Recognition of a DUF3822 family protein by a minibinder

The site on this DUF3822 family protein, from a Bacteroidales bacterium, poses a problem of mixed chemistry. Aliphatic and aromatic side chains lie among histidines, charged groups and exposed backbone, so a partner must cover nonpolar surface while compensating polar groups for the water they lose.

Target sequence: MKSLVLLFQQGQFASPKRPEQSFSIETFREECRRQEIAGSQEVYLQVVYHVPHFIVLPKDIDACAVYQHHFPEIKNEDIACAQLSDKLQKIAYPKEAALEQVAEEMLPHHHLLADAYLLLNYAIKKSRKQKLLLLHRVADDLQVILAQNGQLLFANSFKATNNIEAQYFIAAVAQEYGPVENVLLGGDPALEEGIKEHFKHISRFSIPEEIQEFLHCQSQLL

Starting binder, 66 residues: MSRYYLILVNKKENVTLSVYEKKGDEQYLVYSETIPRKDVKKIKKVVKKLYKEYKGIEPFNDFFLF

All structures and judgments of binding here come from computation, not from experiment. Each variant is built on the reference, the best design so far, and its substitutions are carried forward only if it becomes the new reference.

1. I7Q+R37N. Binder Ile7, in the first strand, packs against target Leu57, Val66 and His70, while the binder's loop residue Arg37 pairs with target Glu165 and hydrogen-bonds to the Lys159 backbone. Predicted affinity is far lower, and no reliable pose emerges. Burying a polar amide and losing a salt bridge are both plausible causes.

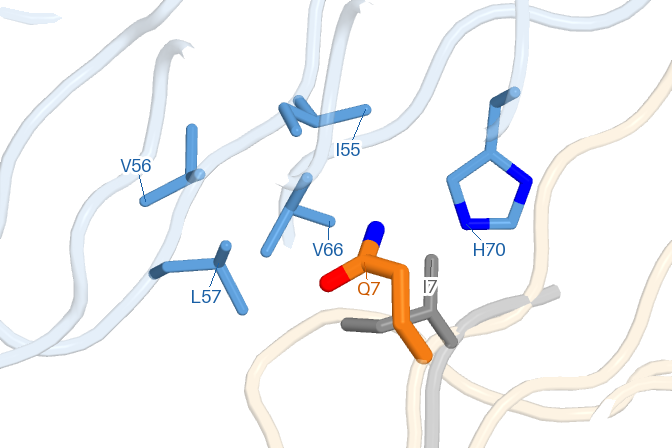
I7Q beside target Leu57, Val66 and His70, with the old side chain gray, the new one orange and target residues blue. Each close-up shows one of several predicted models, with close polar atoms joined by dashes; only those that persist from model to model count as bonds in the text.

2. L8W+F60Y+N61S. Binder Leu8 makes a backbone hydrogen bond to target Asn156. In the binder's tail, Phe60 touches target Val56, Gln89 and Leu152, and Asn61 bonds to the target's Val56 backbone. Predicted affinity is about the same. Trp8 keeps its backbone bond, Tyr60 shifts to target Leu57 and Pro58, and Ser61 bonds to target Asn156, apparently an even exchange.

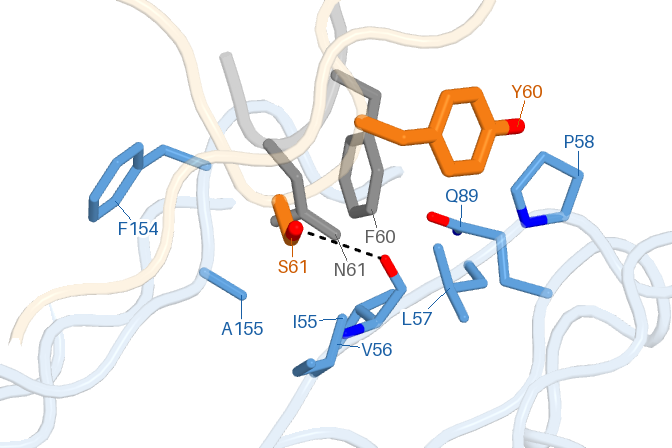
F60Y+N61S near target Val56, Leu57, Pro58 and Gln89.

3. V9A+S18A. Binder Val9 rests on target His70 and Phe71, and Ser18, in the binder's second strand, hydrogen-bonds to that histidine. The modelled interaction hardly changes. Ala9 keeps both neighbours, and although Ala18 makes little contact, binder Thr16 now bonds to target His70, perhaps replacing the lost hydroxyl.

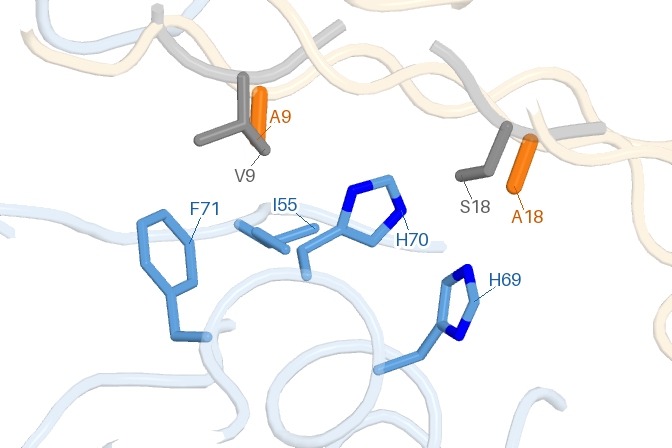
V9A+S18A facing target His69, His70 and Phe71.

4. V9L+K22R+F64I. Binder Val9 meets target His70 and Phe71, Lys22 meets target Asp60 and Ile61, and the tail's Phe64 covers a hydrophobic target patch of Phe154, Phe158, Phe169, Ala172 and Val173. By the model, this variant is far less likely to bind. It cannot be placed with confidence. Each substitution preserves charge or hydrophobicity, which suggests a problem of shape.

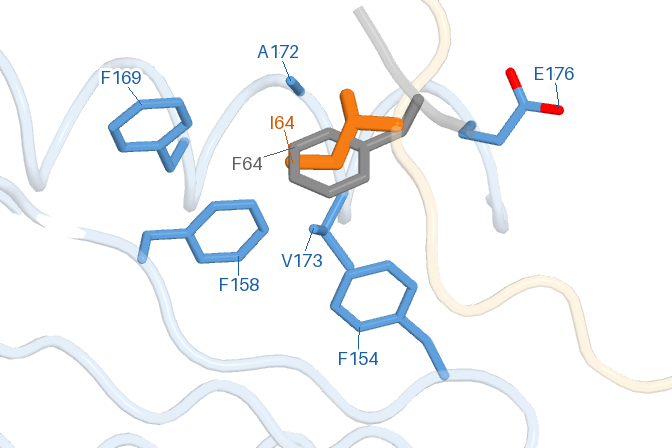
F64I among target Phe154, Phe158, Phe169 and Val173.

5. Y5H+K22H+L29Q. Across the binder's strands, Tyr5 lies on target Pro58 and Ile61, Lys22 bonds to the target's Asp60 backbone, and Leu29 touches target His69. The substitutions are predicted to destabilize the complex greatly. With no trustworthy pose to inspect, reduced nonpolar contact and shorter reach are only possible explanations.

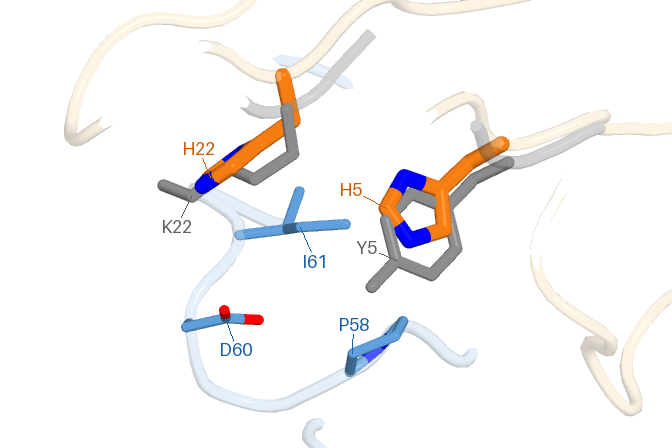
Y5H+K22H beside target Pro58, Asp60 and Ile61.

6. K11Q+Q27R. The binder's loop residue Lys11 bonds to the target's His70 backbone and leans on Phe71, while Gln27, in the binder's third strand, bonds to the target's Asp62 backbone. The modelled interaction gets much weaker, leaving the binder's position uncertain. Either backbone bond may depend on the original side chain's length and geometry.

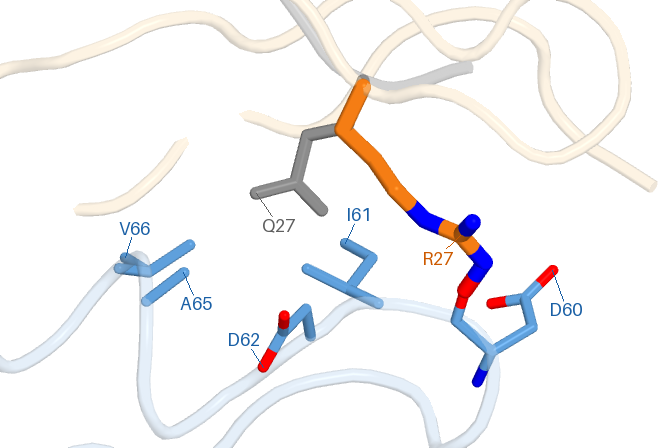
Q27R near target Asp60, Ile61 and Asp62.

7. V9A+F60V. Binder Val9 contacts target His70 and Phe71, and Phe60 contacts target Val56, Gln89 and Leu152. The pair is expected to hurt. Ala9 loses target Phe71, Val60 moves to target Leu57 and Pro58, and the tail rearranges its hydrogen bonds. Since Ala9 is tolerated in variant 3, suspicion falls on Val60 or the combination.

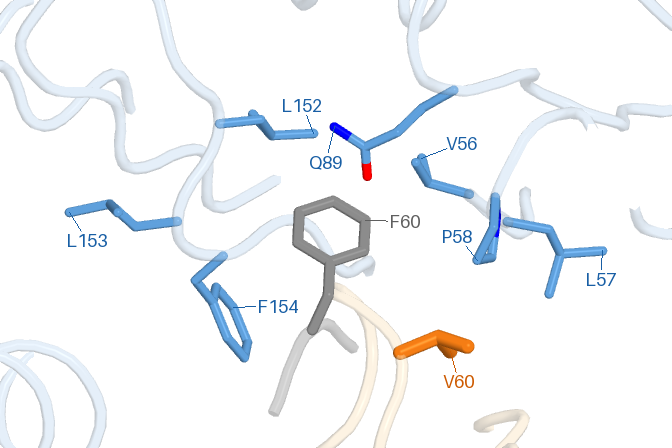
F60V with target Val56, Leu57, Pro58 and Leu152.

8. Q27N+F64W. Binder Gln27 bonds to the target's Asp62 backbone, and binder Phe64 occupies the hydrophobic patch. Predicted affinity is lower. Asn27 only grazes the target loop, and Trp64 finds no stable contact. The shorter amide may fall short here, or the indole may be too bulky.

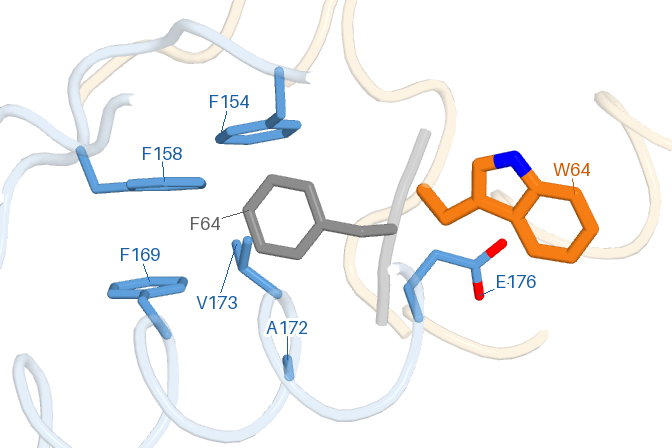
F64W beside target Phe154, Phe158, Phe169 and Ala172.

9. K12E+F60L+F66H. In the binder's loops, Lys12 touches target Thr161, Phe60 touches target Val56, Gln89 and Leu152, and Phe66 touches target Tyr168 and Phe169. The model finds binding about equally likely. Glu12 reaches target Lys159, while Leu60 and His66 make scant contact. Binder Phe63 settles on target Phe158, which may compensate.

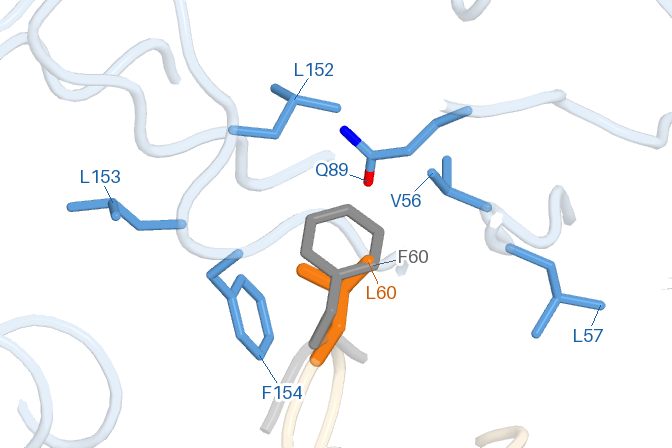
F60L near target Val56, Gln89 and Leu152.

10. Y20W+F60Y. Binder Tyr20, in the second strand, lies on target Val66, and Phe60 on target Val56, Gln89 and Leu152. Predicted affinity is far higher, and this variant becomes the reference. Trp20 spans target Val66 and His69, Tyr60 meets target Pro58, and binder Thr16 hydrogen-bonds to target His70. The broader indole plausibly covers more of the helix, though neither substitution is tested alone.

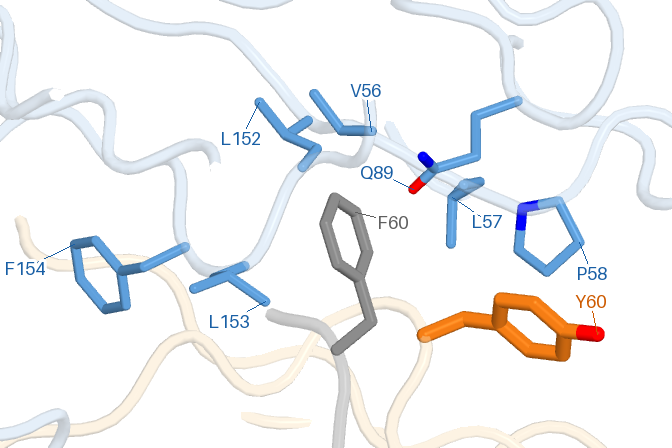
F60Y with target Val56, Pro58 and Gln89.

11. Y5V+K12W+Q27N. Binder Tyr5 covers target Pro58 and Ile61, Lys12 now only brushes target Lys159 and Thr161, and Gln27 bonds to the target's Asp62 backbone. The modelled interaction gets weaker. Val5 and Asn27 keep those partners, and Trp12 packs against target Asp140, Lys159 and Thr161, so the contacts do not explain the decline.

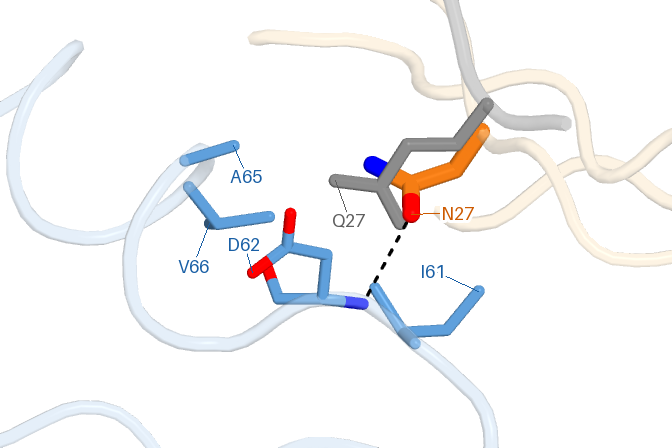
Q27N beside target Ile61, Asp62 and Ala65.

12. N10F+K12Y+F66L. Binder Asn10, in the first strand, touches target Phe158, Lys12 skims target Lys159 and Thr161, and Phe66 scarcely reaches target Tyr168. Together the substitutions are predicted to stabilize the complex, and this variant becomes the reference. Phe10 packs against target Phe158 and Phe169 and pairs its backbone with that of Lys159. Tyr12 hydrogen-bonds to target Asp140, and Leu66 meets target Glu176. Aromatic packing beside new hydrogen bonds probably accounts for the gain.

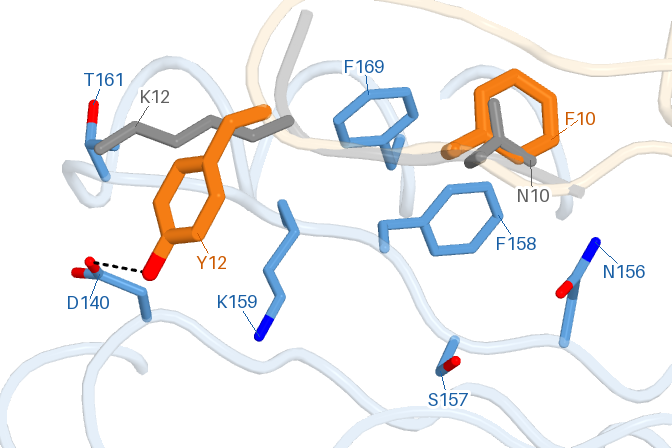
N10F+K12Y facing target Asp140, Phe158, Lys159 and Phe169.

13. I7V+T16S+D62N. Binder Ile7 sits among target Ile55, Leu57, Val66 and His70, Thr16 bonds to target His70, and binder Asp62 has a backbone hydrogen bond with target Tyr177. Predicted affinity holds roughly steady. Val7 and Ser16 preserve their contacts, presumably because their chemistry is conserved, while Asn62 loses its bond without evident cost.

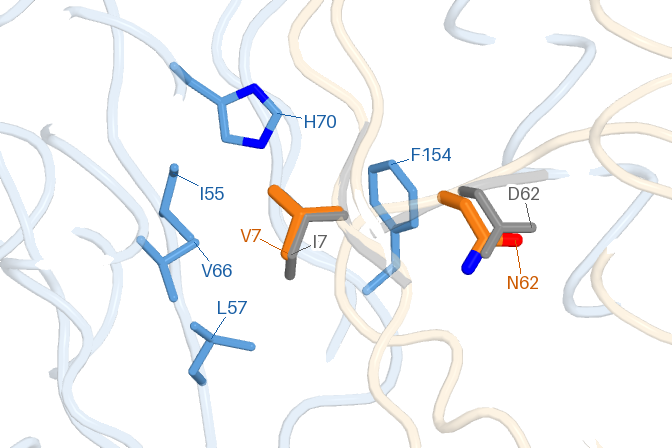
I7V+D62N with target Ile55, Leu57, His70 and Phe154.

14. I7V+N61P+F63T. Binder Ile7 occupies the same cluster, Asn61 bonds to target Asn156, and in this reference it is binder Phe63 that covers target Phe158, Phe169, Ala172, Val173 and Glu176. The set is expected neither to help nor to hurt. Val7 loses target Leu57, and Pro61 and Thr63 hardly engage. The contacts leave this tolerance unexplained.

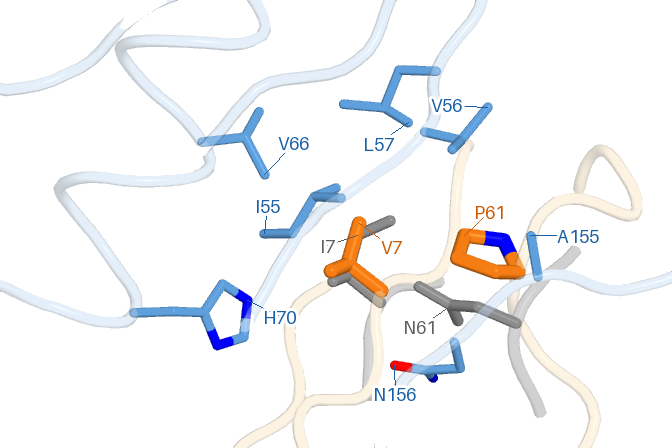
I7V+N61P near target Ile55, Val56, Val66 and Asn156.

15. N61P+F63T. With binder Ile7 retained, the substitutions again replace Asn61, at target Asn156, and Phe63, on the hydrophobic patch. The modelled interaction is essentially unchanged. Pro61 packs against target Leu152 and Phe154 and pairs with the Ala155 backbone, while Thr63 makes a backbone bond to target Tyr177. The tail seems to have alternative placements, and comparison with variant 14 suggests that I7V matters little.

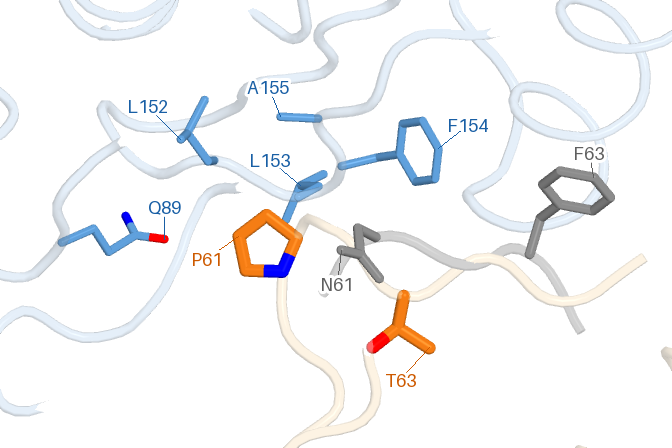
N61P+F63T, with the old binder laid onto the new pose, near target Leu152, Phe154 and Ala155.

16. Y12L+F63K+L65F. Binder Tyr12 bonds to target Asp140, Phe63 covers the patch, and Leu65 touches target Glu176. Predicted affinity stays about level. Leu12 retains only target Lys159, Lys63 lies against target Glu176, and Phe65 has no lasting contact. New packing, including binder Phe64 on target Ala172, may offset the losses.

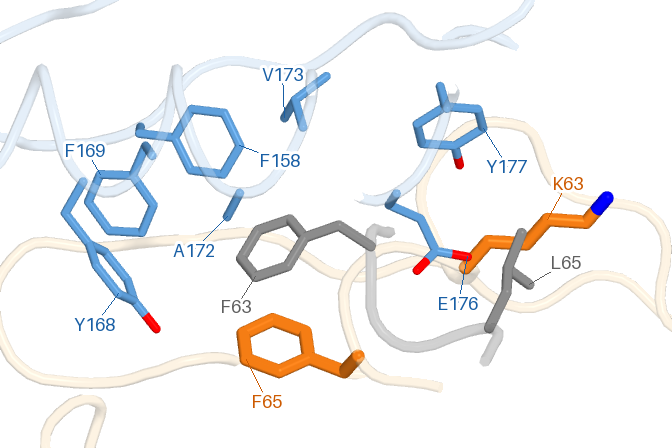
F63K+L65F beside target Phe169, Ala172 and Glu176.

The best design overall is variant 12, which carries N10F+K12Y+Y20W+F60Y+F66L. Its predicted affinity is far higher than that of the starting binder, and its interface is modelled with confidence.

Final sequence: MSRYYLILVFKYENVTLSVWEKKGDEQYLVYSETIPRKDVKKIKKVVKKLYKEYKGIEPYNDFFLL

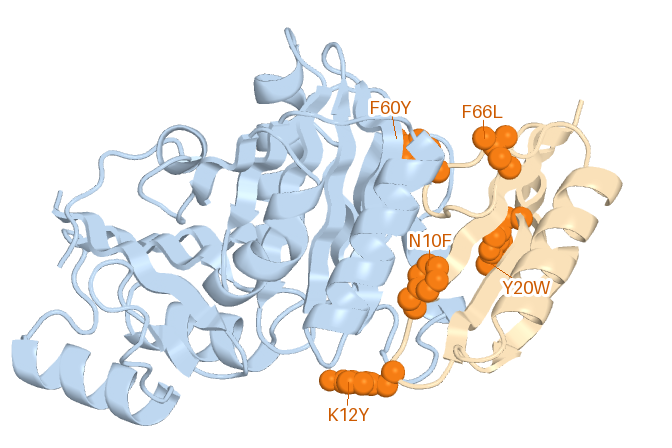
The whole final complex, with the target pale blue, the binder pale orange and side chains that differ from the start as orange spheres.

The predictions favor a binder sheet that lays nonpolar side chains on the target's surface from Ile55 to Phe71: tyrosine at binder position 5, isoleucine or valine at 7, a compact residue at 9 and tryptophan at 20. Around these, binder Lys11, Lys22 and Gln27 bond to target backbone, and hydroxyls at binder positions 16, 18 and 32 engage target His69 and His70. Binder Arg3 and Arg37 pair with target Asp60 and Glu165, respectively. Near target Phe158 and Asp140, the predictions favor binder Phe10 with Tyr12, although the tyrosine appears replaceable.

The binder's tail is more forgiving, accepting phenylalanine, tyrosine or leucine at 60 and varied residues from 61 to 63. The changes to avoid, by the model, are a polar residue at binder position 7 and replacement of binder Tyr5, Lys11, Lys22, Gln27, Arg37 or Phe64. Each appears only in variants with lower predicted affinity, though always alongside other substitutions, so individual blame remains uncertain.